Engineer: An aspartate on a helix of the target sits ringed by side chains from our nanobody. The target is a GNAT family N-acetyltransferase from Vibrionales, with this sequence: MLKIKIDLHKEEISWVTEIRQLNSDILHRHILPKLQHHSYLIDFEFNERESIGTIVSGNGNTLGHFTLL

The binder is a 124-residue VHH, which starts as: DVQLVESGGGLVQPGGSLRLSCAASGFTFSLLYMGWFRQAPGKEREFIGAINRDGSITYYAVSEKGRFTISRDNSKNTLYLQMNSLRPEDTAVYYCAAKSNPFFLIRPEKYEYWGQGTLVTVSS

Computed backbone of the complex, before any changes:
């Protein structure tokens, strides 16, 4: 199990959760229900070297970030 | 070693439907994330949608919600795009693409493999 910290900027929430794998499918499942607008196309960008990720909209706007703990 | 070949493009009237196929060879198809992109003349390549490895989760550009459906059949190494309610603005070359990385689903520059494209023309 992996621990990740997720921060959503506009919603002003942060939480830690445990996931089996770090990928877009699992992140989508955990993050989409907490976004204020569910019509967003969202994507996930990940820097393996720093273990830091960014949650982005289809327009390229940053919605939040996640960190592998 | 991976080859992607799109098929199913053609001329269709506005309001019509078309199903595109993308045949994959040269690797284990079920290990890849797949995407559909399109490019109209004079425009940048546009993300349509993506699908995860087993086909259980699909991602769509907001503009295509409700009209387009992405599916895959891993036993046939084939990706599909069902397009309904077609409009003249959908006229473009449609590309399938593949990647192993489970992130960056919207970014065309992050896709490792590309098909040659298939032309879809929507005109009365």
């Amino acid at each position: 199990m992996l621990k990740i910290k997720i921060d959503l900027h506009k919603e002003e929430i942060s939480w830690v959760t445990e996931i089996r794998q770090l990928n877009s499918d699992i992140l989508h499942r955990h993050i989409l229900p907490k976004l204020q607008h569910h019509s967003y196309l969202i994507d996930f960008e990940f820097n393996e070297r720093e273990s830091i990720g960014t949650i982005v909209s289809g327009n390229g706007n940053t919605l939040g970030h996640f960190t592998l703990l | 070693d991976v080859q992607l070949v799109e098929s199913g493009g053609g001329l269709v009237q506005p309001g019509g439907s078309l199903r595109l196929s993308c045949a994959a060879s040269g690797f284990t198809f079920s290990l890849l994330y797949m995407g559909w992109f399109r490019q109209a003349p004079g425009k940048e390549r546009e993300f349509i949608g993506a699908i995860n490895r087993d086909g259980s989760i699909t991602y769509y550009a907001v503009s295509e919600k409700g009209r387009f459906t992405i599916s895959r059949d891993n036993s046939k190494n084939t990706l599909y795009l069902q397009m309904n309610s077609l409009r003249p603005e959908d006229t473009a070359v449609y590309y399938c693409a593949a990647k192993s990385n489970p992130f960056f689903l919207i970014r065309p520059e992050k896709y490792e493999y590309w098909g040659q494209g298939t032309l879809v023309t929507v005109s009365s």

How do the two meet?

Analyst: The structures and binding effects here are all computational predictions, with no experimental measurements behind them. That aspartate is target D25, numbering each chain sequentially with no antibody scheme. Binder Y33 in CDR1 and N52 and Y59 in CDR2 hydrogen-bond to it, while I57 rests against it. CDR3 residues P102 to R107 span target L22 to S24 and the stretch from L41 to F46, most of which is a strand. This design is our first reference, meaning the best so far.

Engineer: How does Y59->F stack up against the reference on binding?

Analyst: Behind it, in the prediction. Binder Y59 hydrogen-bonds to target D25 and leans on target H28. Phenylalanine keeps the ring but lacks the hydroxyl, and the mutant has no reliable bound pose. Since the hydroxyl is the only difference, its bond to the aspartate probably matters.

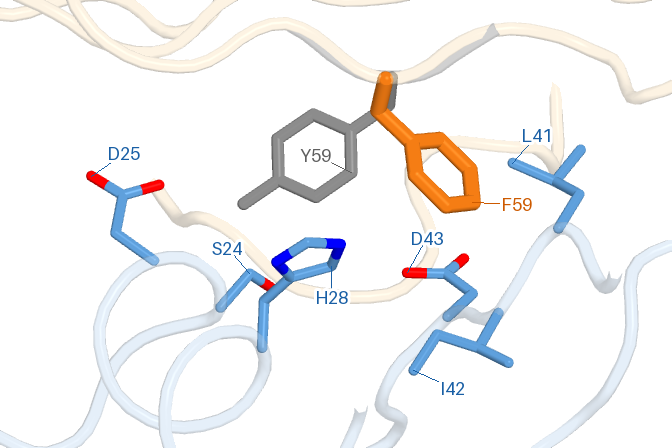
Y59->F laid onto the reference pose near target D25 and H28, with the old side chain gray, the new one orange and target residues blue. Dashes in these pictures mark polar contacts in a single prediction; the text follows the consensus of the predictions, so the two can differ.

Engineer: True or false: L105->R would boost the binder's affinity for the target.

Analyst: False; predicted affinity goes down. In CDR3, L105 lies against target S24 and makes a backbone hydrogen bond to target D43. With arginine, the binder cannot be placed with confidence. Acidic residues are nearby, but a long, charged side chain may fit poorly where leucine sits against the helix.

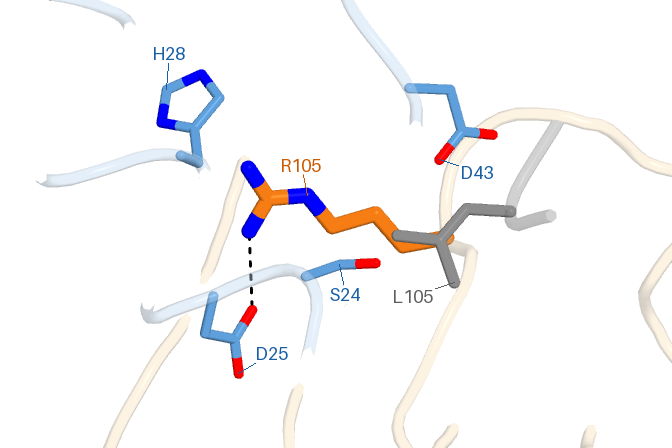
L105->R with target S24, D25, H28 and D43.

Engineer: True or false: the L105->H mutant would outperform the reference.

Analyst: False, it is expected to underperform. Its pose is too uncertain to say whether the contacts with target S24 and D43 persist. Histidine and arginine differ in shape but are both more polar than leucine, which suggests this position prefers a nonpolar side chain.

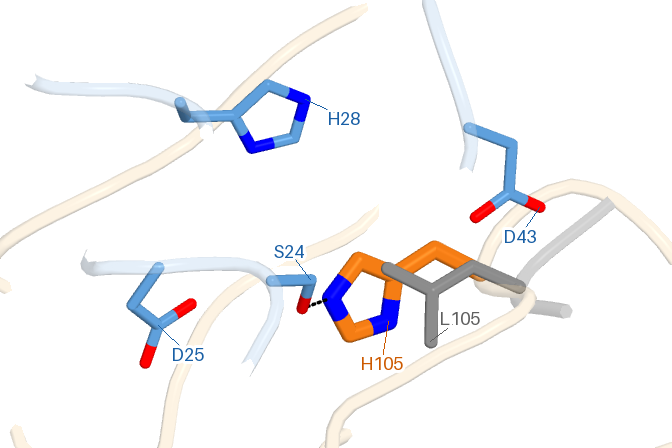
L105->H beside target S24, D25, H28 and D43.

Engineer: What is the expected binding outcome of Y33->N?

Analyst: Likely impaired relative to the reference. Binder Y33 both presses against target D25 and hydrogen-bonds to it. Asparagine can also donate a hydrogen bond, but it is much shorter and may not reach from CDR1. That remains an inference, as the mutant settles into no convincing arrangement.

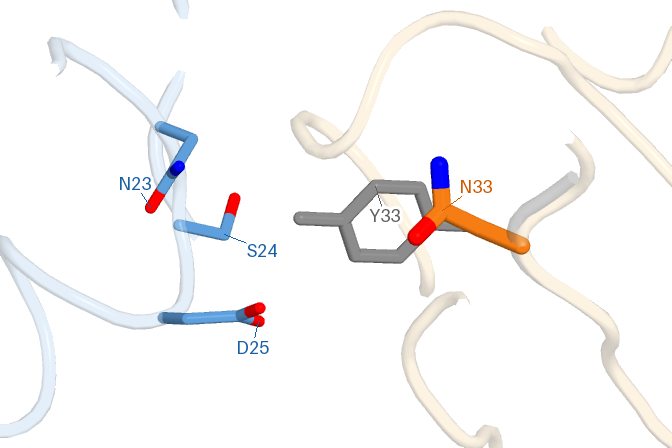
Y33->N laid onto the reference pose, with target N23, S24 and D25.

Engineer: Does binding survive F104->M intact?

Analyst: No, it is predicted to weaken. The backbone of binder F104, in CDR3, hydrogen-bonds to the backbone of target F44, and the residue also lies against target E45. Methionine keeps the backbone groups and the hydrophobic character, yet yields no dependable pose. Hydrophobicity alone appears insufficient here.

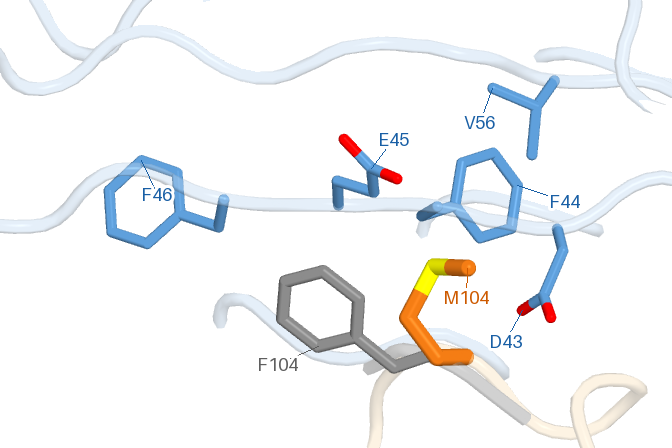
F104->M with target D43 to F46 and V56.

Engineer: Does F103->I represent an improvement in binding?

Analyst: No, a predicted regression. Binder F103 nestles among target L22, N23, F44 and F46, a largely hydrophobic patch that joins loop and strand. The mutant's placement is uncertain. Isoleucine is smaller and branches close to the backbone, so it plausibly cannot fill that space or meet the target's aromatic rings as phenylalanine does.

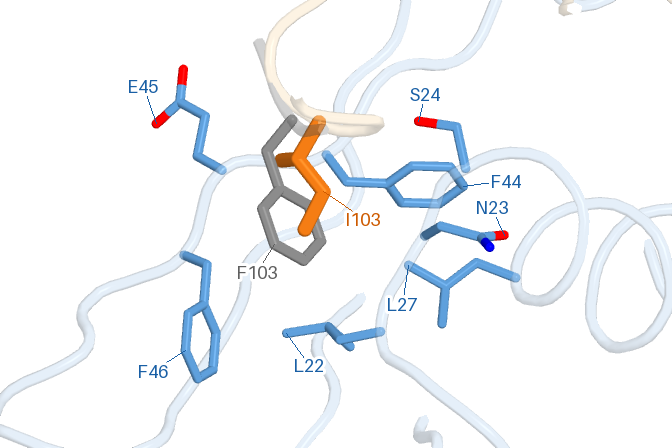
F103->I among target L22, N23, L27, F44 and F46.

Engineer: Where does F104->R stand against the reference?

Analyst: Behind it on computed binding. Arginine might seem a natural partner for target E45, which binder F104 touches. But no trustworthy pose emerges to support a salt bridge, or even the original backbone bond to target F44. An opposite charge nearby does not guarantee a useful pairing.

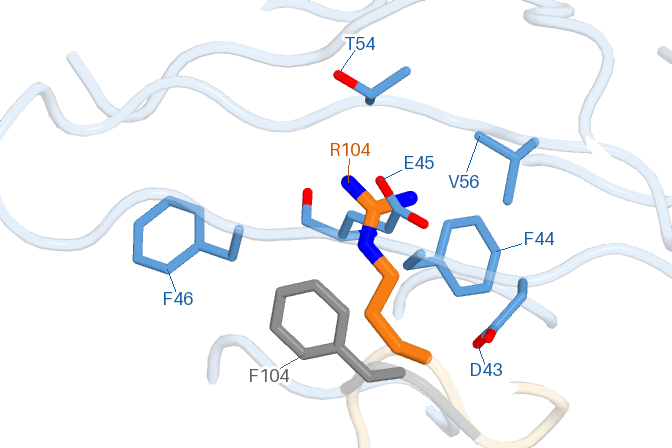
F104->R laid onto the reference pose, with target D43 to F46, T54 and V56.

Engineer: True or false: F104->N would raise affinity.

Analyst: False; modelled affinity falls. The mutation removes the ring beside target E45, and the new contacts cannot be assigned with confidence. Asparagine's amide can compete for backbone hydrogen bonds, which might disturb the pairing with target F44, but that is conjecture.

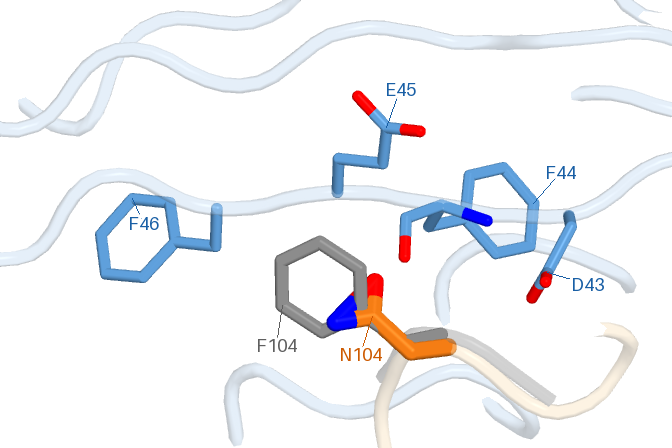
F104->N alongside target D43, F44, E45 and F46.

Engineer: True or false: the P102->S mutant would bind better than the reference.

Analyst: False, it is predicted to do worse. Binder P102 touches target N23 and hydrogen-bonds through its backbone to target S24. Serine could in principle make the same bonds, yet the mutant has no well-defined docking. Proline's ring may hold CDR3 in the shape those bonds require.

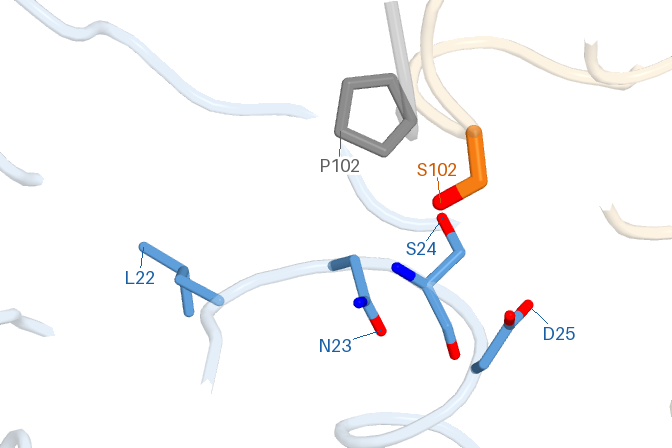
P102->S laid onto the reference pose, with target L22 to D25.

Engineer: Give me the expected outcome of Y33->R.

Analyst: Binding is likely impaired, so the starting design remains the reference. Arginine could conceivably replace tyrosine's hydrogen bond to target D25 with a salt bridge, but no credible pose shows it. Together with the asparagine result, this suggests that binder position 33 depends on a rigid ring delivering a donor at the proper distance.

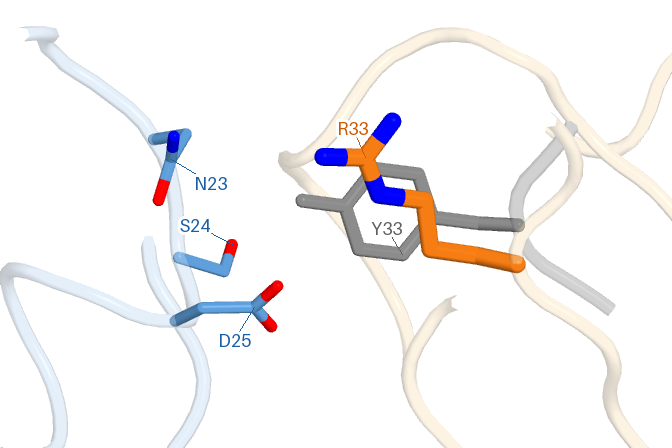
Y33->R near target N23, S24 and D25.

Engineer: Does binding hold up under F104->S?

Analyst: Yes, and it is predicted to improve, making this mutant the new reference. Binder S104 keeps the backbone bond to target F44 and gives up the contact with target E45. A very small side chain may let CDR3 settle more comfortably against the strand. Size cannot be the whole explanation, though, because methionine and asparagine are also smaller than phenylalanine and, like arginine, fare worse.

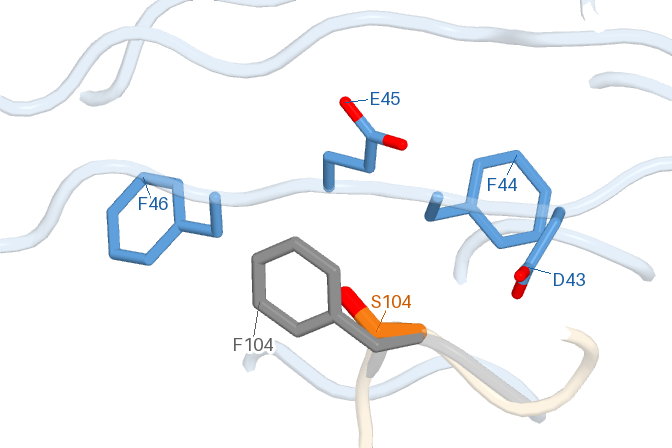
F104->S alongside target D43, F44, E45 and F46.

Engineer: Is E112->D an improvement in binding?

Analyst: Yes, a computed improvement, and it joins S104 in the reference. The mutation shortens an acidic CDR3 side chain by one carbon while keeping its charge. Neither version makes a lasting contact with the target, so the contacts do not explain the gain.

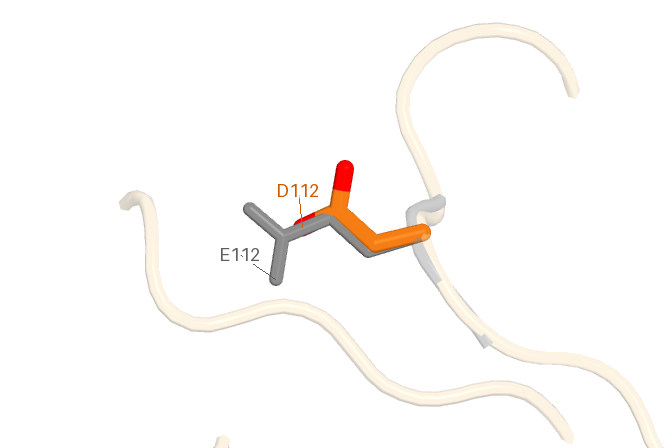
E112->D, with no target residue close enough to be drawn.

Engineer: How does S104->F compare with the reference?

Analyst: Far behind it in predicted binding, so serine stays. Phenylalanine keeps the backbone bond to target F44 and regains its contact with target E45, but its neighbor, binder F103, loses touch with target L27. My inference is that a ring at 104 stops F103 from seating fully in its hydrophobic patch. A contact gained at one position can come at a cost next door.

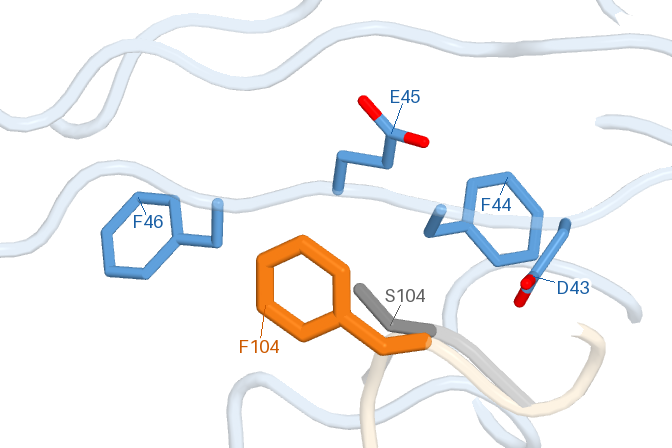
S104->F with target D43, F44, E45 and F46.

Engineer: True or false: Y59->L would strengthen binding.

Analyst: False; predicted affinity drops sharply. Leucine has neither the hydroxyl that binder Y59 offers target D25 nor a flat ring to set against target H28, and the mutant's binding mode is unresolved. With phenylalanine also unfavorable, a purely hydrophobic residue seems inadequate here. The two mutants face different references, so their losses do not isolate the ring's contribution.

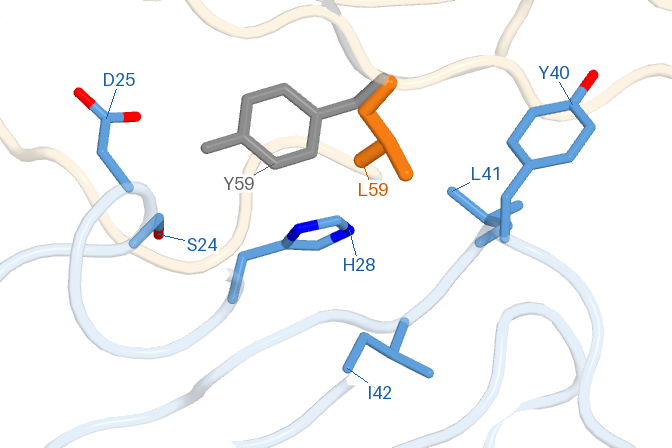
Y59->L laid onto the reference pose, with target D25, H28 and Y40 to I42.

Engineer: True or false: R107->L would beat the reference.

Analyst: False, it is expected to fall far short. Binder R107, in CDR3, forms a salt bridge with target E45, whereas leucine only grazes target D43 and E45. A shorter, uncharged side chain has little to offer this acidic face of the strand, and the lost salt bridge is the likely cause.

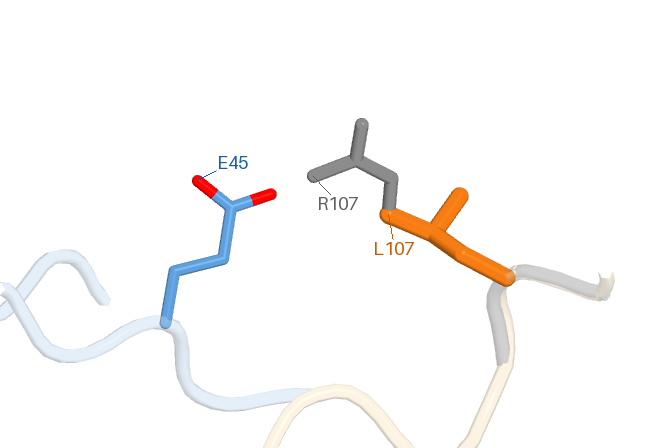
R107->L beside target E45.

Engineer: What outcome is expected for L32->Y?

Analyst: Likely improved binding relative to the reference, so the mutation is kept. Neither leucine nor tyrosine at this CDR1 position touches the target consistently. The larger aromatic side chain might support the loop carrying binder Y33, but the contacts leave the result unexplained.

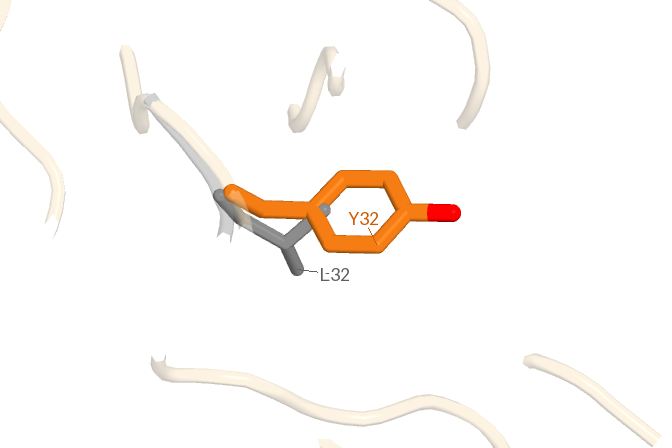
L32->Y, with no target residue near enough to be shown.

Engineer: Which design comes out best overall?

Analyst: The one carrying L32->Y/F104->S/E112->D. Its predicted binding is far better than that of the starting design, and its interface is modelled with confidence. Its sequence is: DVQLVESGGGLVQPGGSLRLSCAASGFTFSLYYMGWFRQAPGKEREFIGAINRDGSITYYAVSEKGRFTISRDNSKNTLYLQMNSLRPEDTAVYYCAAKSNPFSLIRPEKYDYWGQGTLVTVSS

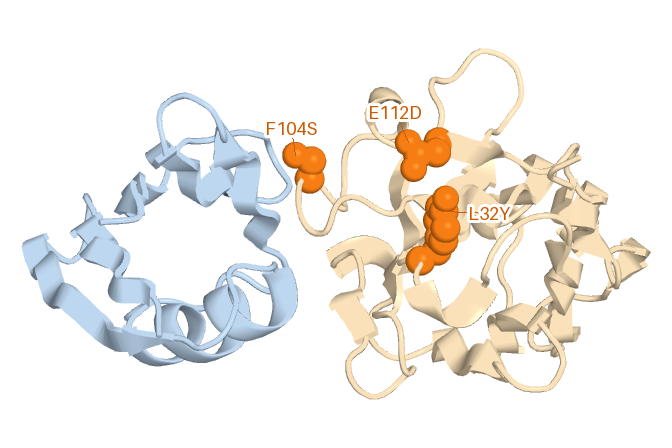
The whole final complex, with the target pale blue, the binder pale orange and the side chains that differ from the start as orange spheres.

Engineer: So what does this target want from a binder?

Analyst: The predictions favor well-placed hydrogen-bond donors around target D25, particularly tyrosines at binder positions 33 and 59. Binder N52 and I57 complete that cluster, while framework F47 and V62 meet target L41 and Y40 respectively, and I106 in CDR3 contacts target L41 and D43. No mutant tests those supporting positions.

In CDR3, they favor proline at 102, phenylalanine at 103 for the patch formed by target L22, L27, F44 and F46, and serine at 104, where the backbone pairs with the target's strand. Leucine is preferred at 105, and arginine at 107 to pair with target E45. Binder Y32 and D112 also help predicted binding, without any steady contact.

They disfavor removing the tyrosine hydroxyls that face the aspartate, trading the ring at binder 103 for isoleucine, or making 107 nonpolar. They also count against phenylalanine, methionine or asparagine at 104, serine at 102 and polar replacements at 105. Although the site is acidic, arginine lowers predicted binding at binder 33, 104 and 105, so positive charge seems useful only where the geometry lets it meet a partner.